# Substitutions in a nanobody modeled against a plant NAD(P)H dehydrogenase (quinone)

The starting design is a 126-residue nanobody (VHH) that sits with CDR3 along a β-strand of its target and CDR2 against a neighboring hydrophobic surface. The target is an NAD(P)H dehydrogenase (quinone) from seed plants, and the sequence used may represent only part of the protein.

Target sequence: MATKVYIVYYSMYGHVEKLAEEIKKGADSVEGVEATLWQVPETLSEDVLIKMNTPPKSEVPIIEPRQLADADALILGFPTRYGMMAAQFKAFLDATD

Starting nanobody: QVQLVESGGGLVQAGDSLRLSCAASGRTFSDYSMGWFRQALGKEREFVAVIFSSGGTTYYTDSVKGRFTISRDNAKNTVYLQMNSLKPEDTAVYYCARLQGLGSFVSLRKNGYNYWGQGTQVTVSS

The two are predicted to dock like this:
């Protein structure tokens, strides 16, 4: 019975995603642990993302709020700006209520 | 360097409410996310709720959603857990904790928290 770890992140420019991939490698190296990567939904429109020169989103699946309950452990990743959680991550957590 | 002191626990009947408080010492309370954990006899300490420093976003374990509310008062350096519709299954020692780190990643398991209170007992009789 593997411990299910969800690594749930928002990444605008790929930096948080790269760290998330490294965290998954570390977690999967532990016997009895199975780590899964998830992205949270984007909240910015496509035209805004283009204006910001963001790269395309990766193929990592988008998590739905109800799926958080399937995990035994959560690791949350988000960019911080001026000490603030990214709005996309805040919106996702707000939807879990 | 940070001290956390819980209060408000007690013996209540199923269906009752209790409000736990956690007073934090030290500066920069508002910069840190705060959580509540609980530990029932013979079990591991488990996550209950977190309130993040930015914007007051909250997240709860499934078994308490809709019944428990975490909140904070940054002016008083205090975090609260309002517990409604209590069940015997909620019987535990409740711990306040401060989330470790301000980096891009945090863990919501107990290893993600670096300061803990001494705990307050909540007992819910049927």

Residues are numbered sequentially along each chain, without an antibody numbering scheme. In CDR3, binder Ser104, Val106 and Leu108 form backbone hydrogen bonds with target Phe78, Leu76 and Leu74, respectively, while binder Phe105 lies between that strand and a helix. In CDR2, binder Phe52, Ser54, Thr57 and Tyr59 cover a patch that includes target Leu68, Met84, Met85, Leu93 and Thr96. Binder Ser54 and framework Lys65 also hydrogen-bond to the backbone of target Met85 and Thr96, respectively.

All structures and binding effects described here are computed, and none has been tested by experiment. Each step makes a substitution in the parent, the best design so far, and is compared with it.

## 1. F52L

F52L in CDR2 makes predicted binding much weaker. The parent's Phe52 rests against target Met85 and Leu93, whereas the variant has no reliable modeled pose. Leucine is hydrophobic but smaller and branched, which suggests that this patch needs the broad face of a ring.

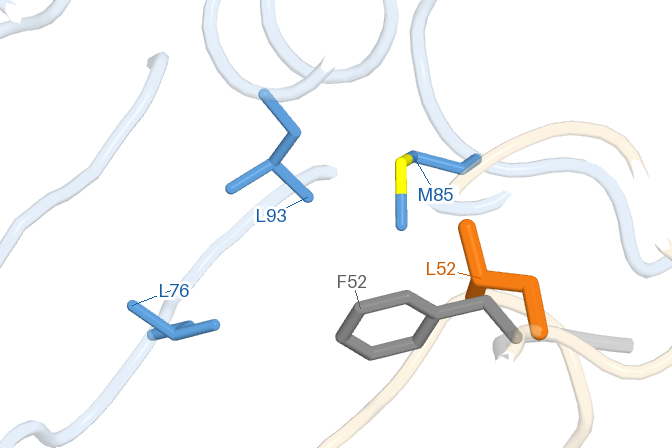
F52L laid onto the parent's pose near target Leu76, Met85 and Leu93, with the old side chain in gray, the new one in orange and target residues in blue. Only one of the repeated predictions is pictured each time, with dashes for its possible hydrogen bonds; only those that persist from model to model count as bonds in the text.

## 2. L108S

L108S in CDR3 is strongly disfavored by the calculation. Binder Leu108 pairs its backbone with target Leu74 and lays its side chain against target Leu76; with serine, the complex cannot be modeled with confidence. Serine retains the same backbone groups, so the lost nonpolar packing is the likely cause.

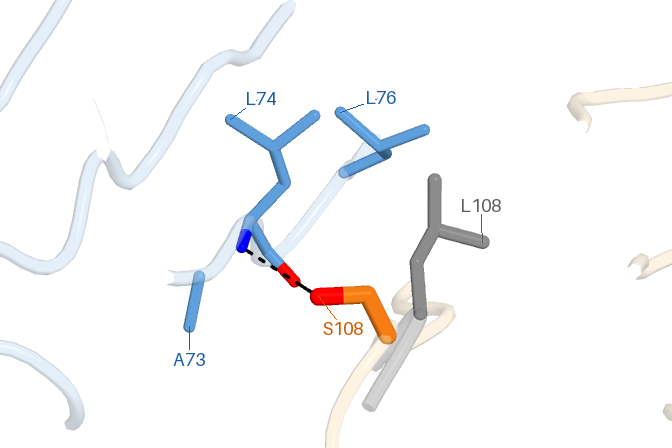
L108S beside target Ala73, Leu74 and Leu76.

## 3. F105W

For F105W in CDR3, the predicted effect is large and negative. Binder Phe105 fits between target helix residues Val16, Leu19, Ala20 and Ile23 and strand residues Ile75, Leu76 and Gly77. The tryptophan variant finds no convincing placement, perhaps because the indole is too bulky for this pocket.

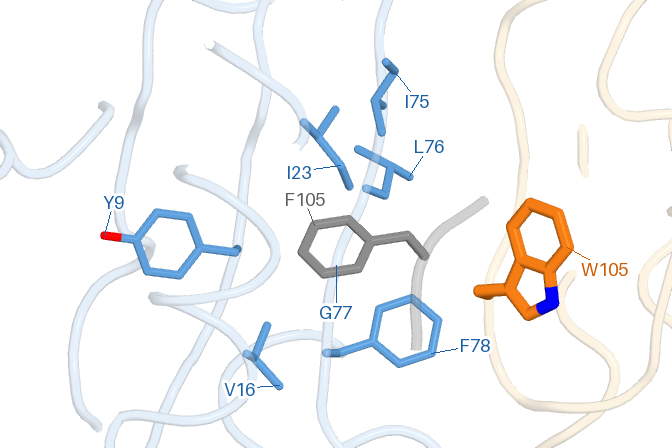
F105W superimposed on the parent's pose among target Val16, Ile23, Ile75, Leu76 and Gly77.

## 4. R109S

Predicted affinity is lower with R109S. Arg109 in CDR3 lies against target Ala73, while serine only grazes Ala73 and Leu74, and the pose shifts. Binder Thr57 gains contact with target Phe78 and a hydrogen bond to the Gly83 backbone, and binder Tyr59 reaches target Leu76. However, binder Phe52 leaves target Met85 and Leu93, and binder Ser54 loses its packing with Met84. These CDR2 losses may matter more than the missing arginine contact.

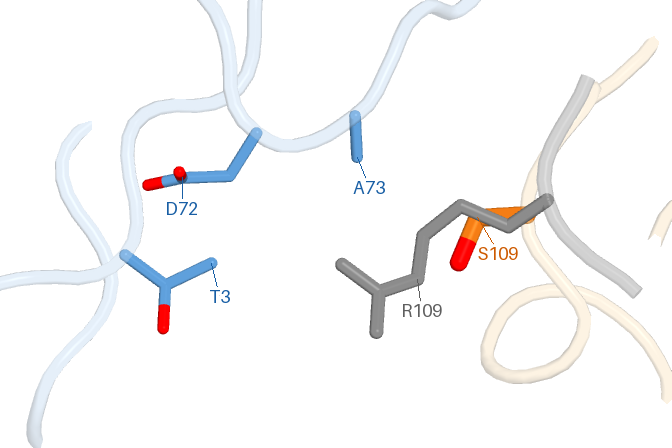
R109S near target Thr3, Asp72 and Ala73.

## 5. F105Y

F105Y sharply lowers predicted affinity. The snug fit of binder Phe105 between the target's helix and strand gives way to an uncertain pose. Tyrosine adds only a hydroxyl, so, taken with tryptophan, the result suggests a pocket that accepts neither extra size nor a polar group.

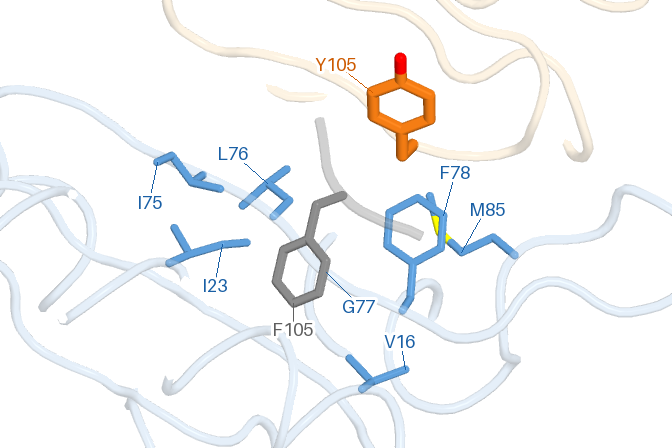
F105Y overlaid on the parent's pose among target Val16, Ile23, Ile75, Leu76 and Gly77.

## 6. Y59G

The calculation strongly disfavors Y59G in CDR2. Binder Tyr59 spans target Leu68, Leu74 and Thr96, and without its side chain no dependable pose emerges. Glycine probably leaves this surface uncovered and may also loosen the binder's backbone.

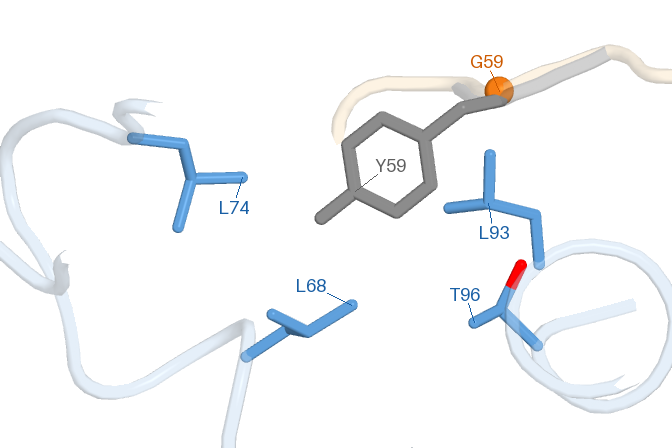
Y59G facing target Leu68, Leu74, Leu93 and Thr96.

## 7. R109W

R109W leaves predicted binding essentially unchanged. Tryptophan keeps the arginine's contact with target Ala73 and also reaches target Thr3. The positive charge thus appears dispensable, and the added contact brings no evident benefit.

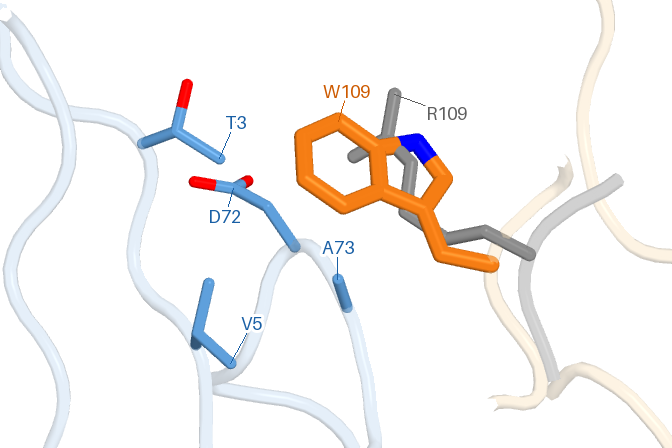
R109W near target Thr3, Val5, Asp72 and Ala73.

## 8. Y59L

With Y59L, predicted binding is far weaker. The variant cannot be placed reliably, unlike the parent with its tyrosine against target Leu68, Leu74 and Thr96. Hydrophobic character alone seems insufficient, as leucine lacks the reach and flat surface of the ring.

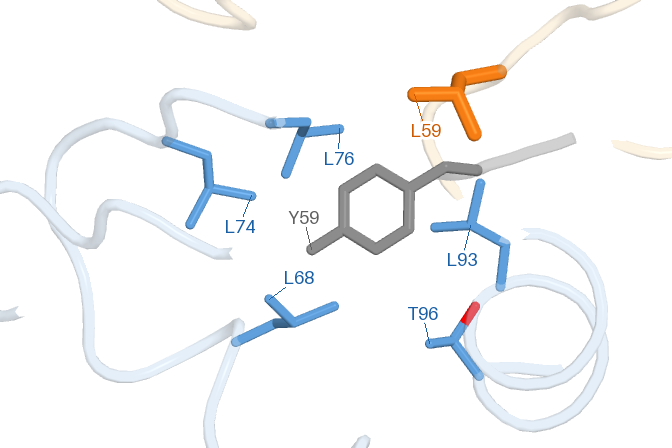
Y59L facing target Leu68, Leu74, Leu76, Leu93 and Thr96.

## 9. Y59T

Y59T has a strongly negative predicted effect. Threonine offers a hydroxyl on a much shorter side chain, and the pose is again unresolved. The results with glycine, leucine and threonine all suggest that a large aromatic residue is needed to bridge target Leu68, Leu74 and Thr96.

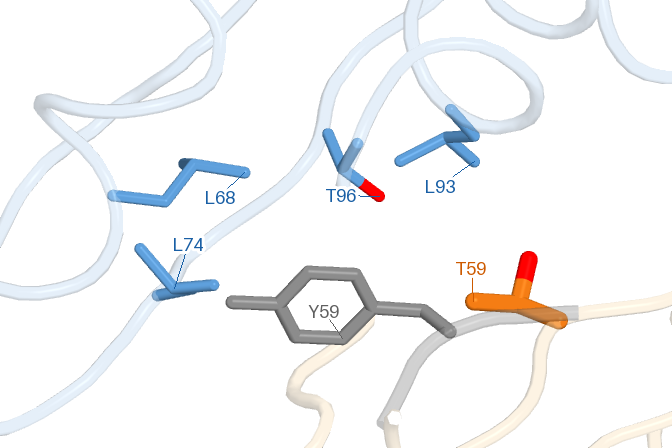
Y59T beside target Leu68, Leu74, Leu93 and Thr96.

## 10. F52N

Predicted affinity falls steeply with F52N. A small polar amide replaces the ring that covers target Met85 and Leu93, and no trustworthy complex results. Asparagine presumably fills this space poorly and is costly to bury against nonpolar side chains.

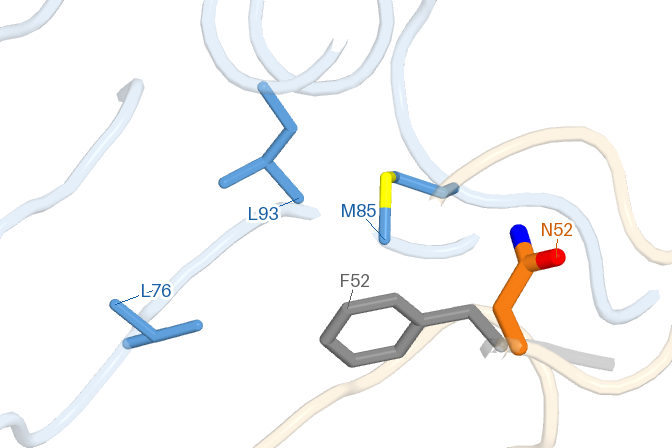
F52N laid onto the parent's pose near target Leu76, Met85 and Leu93.

## 11. Y113F

Y113F in CDR3 is favored by the calculation, and the variant becomes the parent. Neither tyrosine nor phenylalanine makes steady contact with the target, so the contacts do not explain the gain. Removing the hydroxyl might affect how CDR3 settles against the rest of the nanobody.

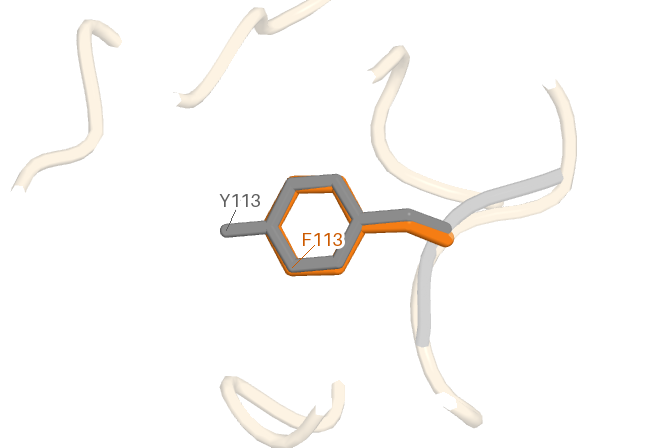
Y113F, with no target residue close enough to be drawn.

## 12. S53E

The predicted effect of S53E in CDR2 is neutral. Serine and glutamate both merely brush target Gly83, so the longer, charged side chain probably remains in solvent. The parent keeps Ser53.

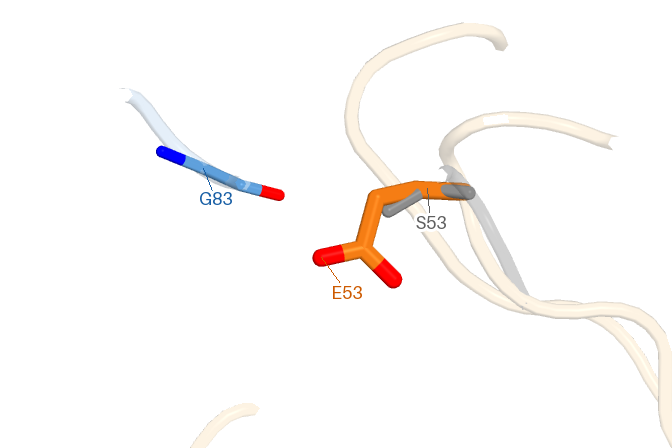
S53E next to target Gly83.

## 13. R109S

R109S, now made alongside Y113F, gives stronger predicted binding and is carried forward. In this parent, binder Arg109 contacts target Ala73 and hydrogen-bonds to the backbone of target Asp72. Serine gives up both interactions and only skims target Leu74, so local contacts do not account for the improvement. The same substitution was disfavored in step 4, where the pose shifted, which suggests that its effect depends on the surrounding design.

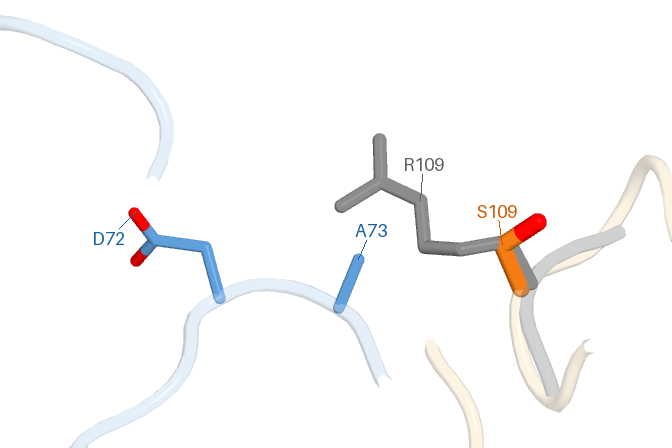
R109S near target Asp72 and Ala73.

## 14. F52M

F52M is heavily disfavored by the calculation. Methionine holds no steady contact with the target, whereas binder Phe52 covers target Met85 and Leu93. Even a long, flexible, nonpolar side chain seems unable to stand in for the rigid ring.

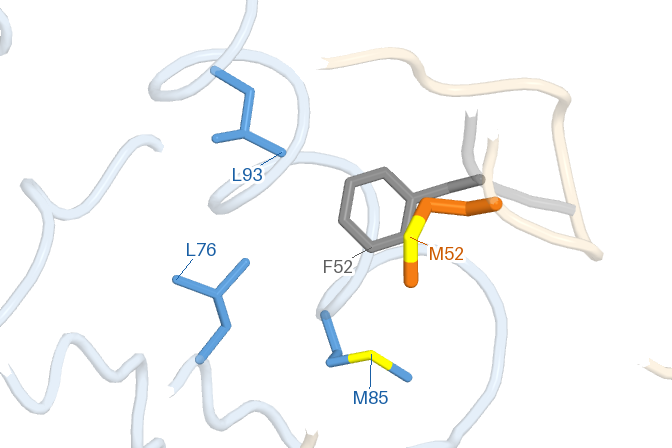
F52M near target Leu76, Met85 and Leu93.

## 15. L102F

Predicted affinity is higher with L102F in CDR3, which joins Y113F and R109S in the parent. Binder Leu102 has no persistent target contact, but phenylalanine reaches target Ile23, on the helix that also borders binder Phe105. Elsewhere, binder Phe52 gains contact with target Phe78. The wider hydrophobic coverage plausibly explains the gain, although the two contributions cannot be separated.

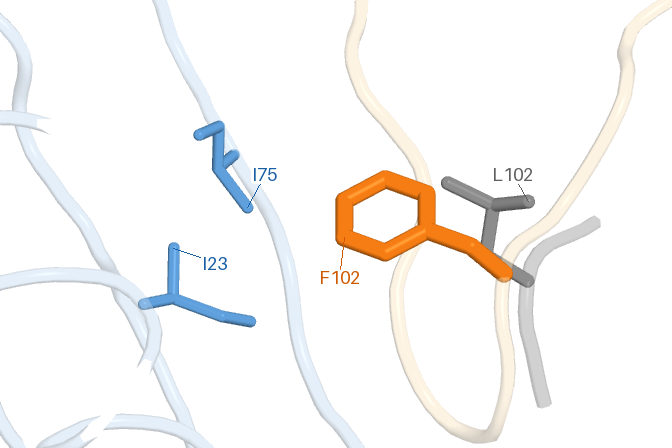
L102F beside target Ile23 and Ile75.

## 16. S104D

S104D in CDR3 makes little difference to predicted binding and is not retained. Aspartate preserves the backbone hydrogen bond with target Phe78 and adds contact with target Val16. The position appears to act mainly through its backbone, and a carboxylate has little to gain beside a valine.

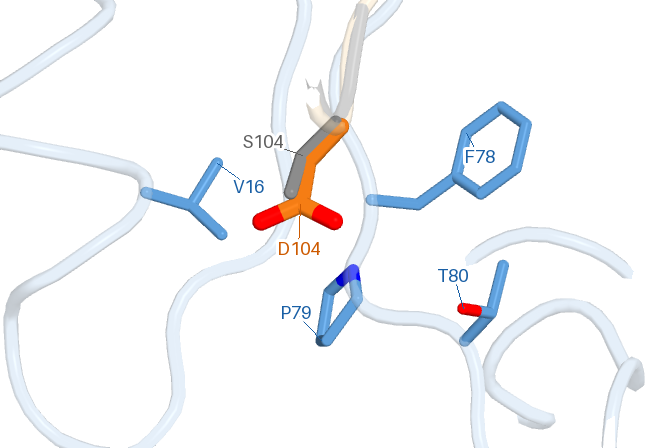
S104D near target Val16, Phe78, Pro79 and Thr80.

## 17. L108F

L108F weakens predicted binding greatly. The parent's leucine sits against target Leu76 while its backbone pairs with Leu74, but the phenylalanine variant has no well-defined pose. Together with the serine result, this points to a site suited to a medium-sized aliphatic residue, where a ring may crowd the paired strands.

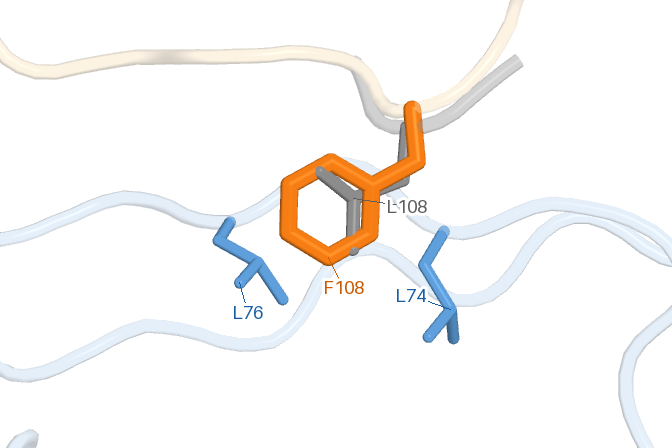
L108F beside target Leu74 and Leu76.

## 18. F52N

In the current parent, F52N again has a large negative predicted effect. Binder Phe52 now contacts target Phe78 as well as Met85 and Leu93, and asparagine once more leaves the pose uncertain. The substitutions accumulated in CDR3 evidently do not compensate for losing this ring.

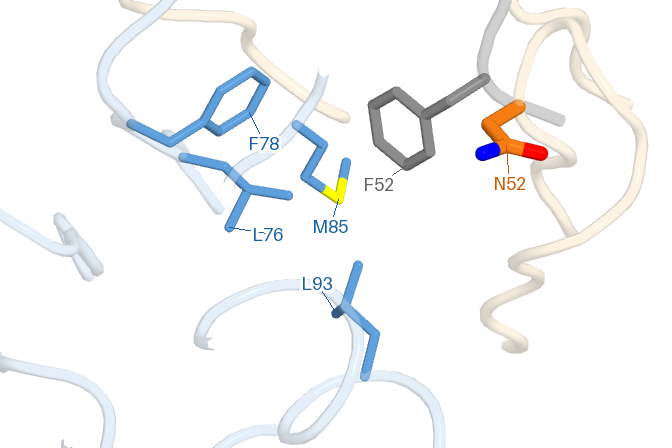
F52N near target Leu76, Phe78, Met85 and Leu93.

## 19. G101F

Predicted affinity is about the same with G101F in CDR3, so the parent stands. Binder Gly101 makes no lasting target contact, while phenylalanine lies against target Phe78. Any benefit from this packing may be offset by lost loop flexibility.

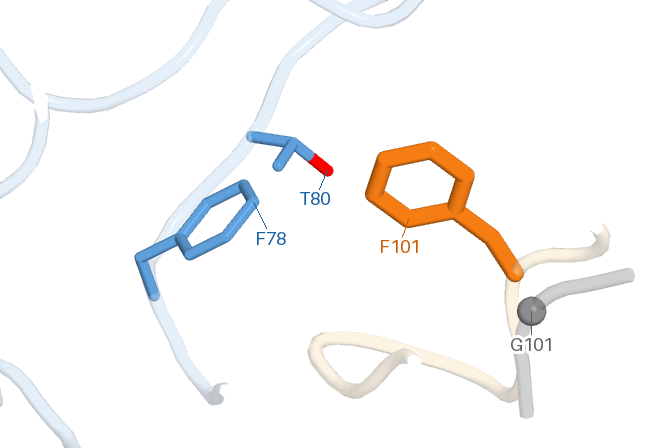
G101F near target Phe78 and Thr80.

## The final design

The best design overall is L102F/R109S/Y113F, whose predicted binding is much stronger than that of the starting nanobody.

Final nanobody: QVQLVESGGGLVQAGDSLRLSCAASGRTFSDYSMGWFRQALGKEREFVAVIFSSGGTTYYTDSVKGRFTISRDNAKNTVYLQMNSLKPEDTAVYYCARLQGFGSFVSLSKNGFNYWGQGTQVTVSS

Its interface is modeled with confidence and preserves the original strand pairing. Beyond the new contacts of Phe102 and Phe52, binder Thr57 now also meets target Met85, binder Tyr59 meets target Leu93, and binder Val106 packs against target Leu76.

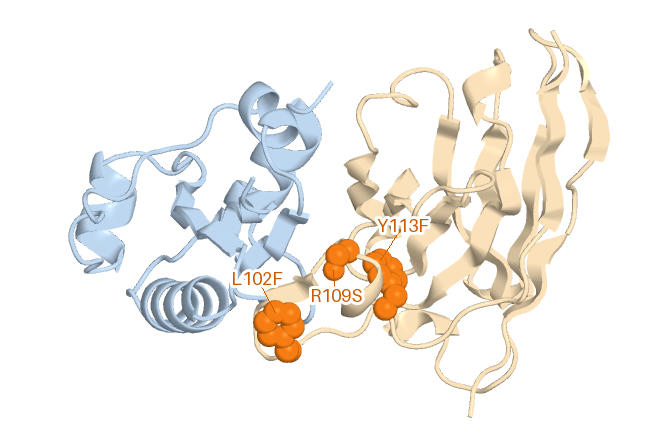
The whole final complex, with the target in pale blue, the binder in pale orange and the side chains that differ from the start as orange spheres.

## What this target wants from a binder

The predictions favor a CDR3 that pairs through the backbone of positions 104, 106 and 108 with the target strand from Leu74 to Phe78, flanked by closely fitted hydrophobic side chains. Binder position 105 prefers phenylalanine in the pocket between helix and strand, and position 108 prefers leucine against target Leu76. In CDR2, the calculations favor aromatic rings: Phe52 over target Phe78, Met85 and Leu93, and Tyr59 across target Leu68, Leu74, Leu93 and Thr96.

Predicted affinity also benefits from phenylalanine at binder position 102, which reaches target Ile23, and at position 113, which has no steady target contact. Serine at 109 is favored only in the parent that carries Phe113. Positions 53, 101 and 104 tolerate the substitutions tried, without predicted gain.

The calculations argue against nonaromatic residues at binder positions 52 and 59, a larger or more polar ring at 105, and either a small polar residue or a bulky ring at 108. An added contact does not by itself ensure stronger predicted binding, so keeping the fit at these anchoring positions comes first.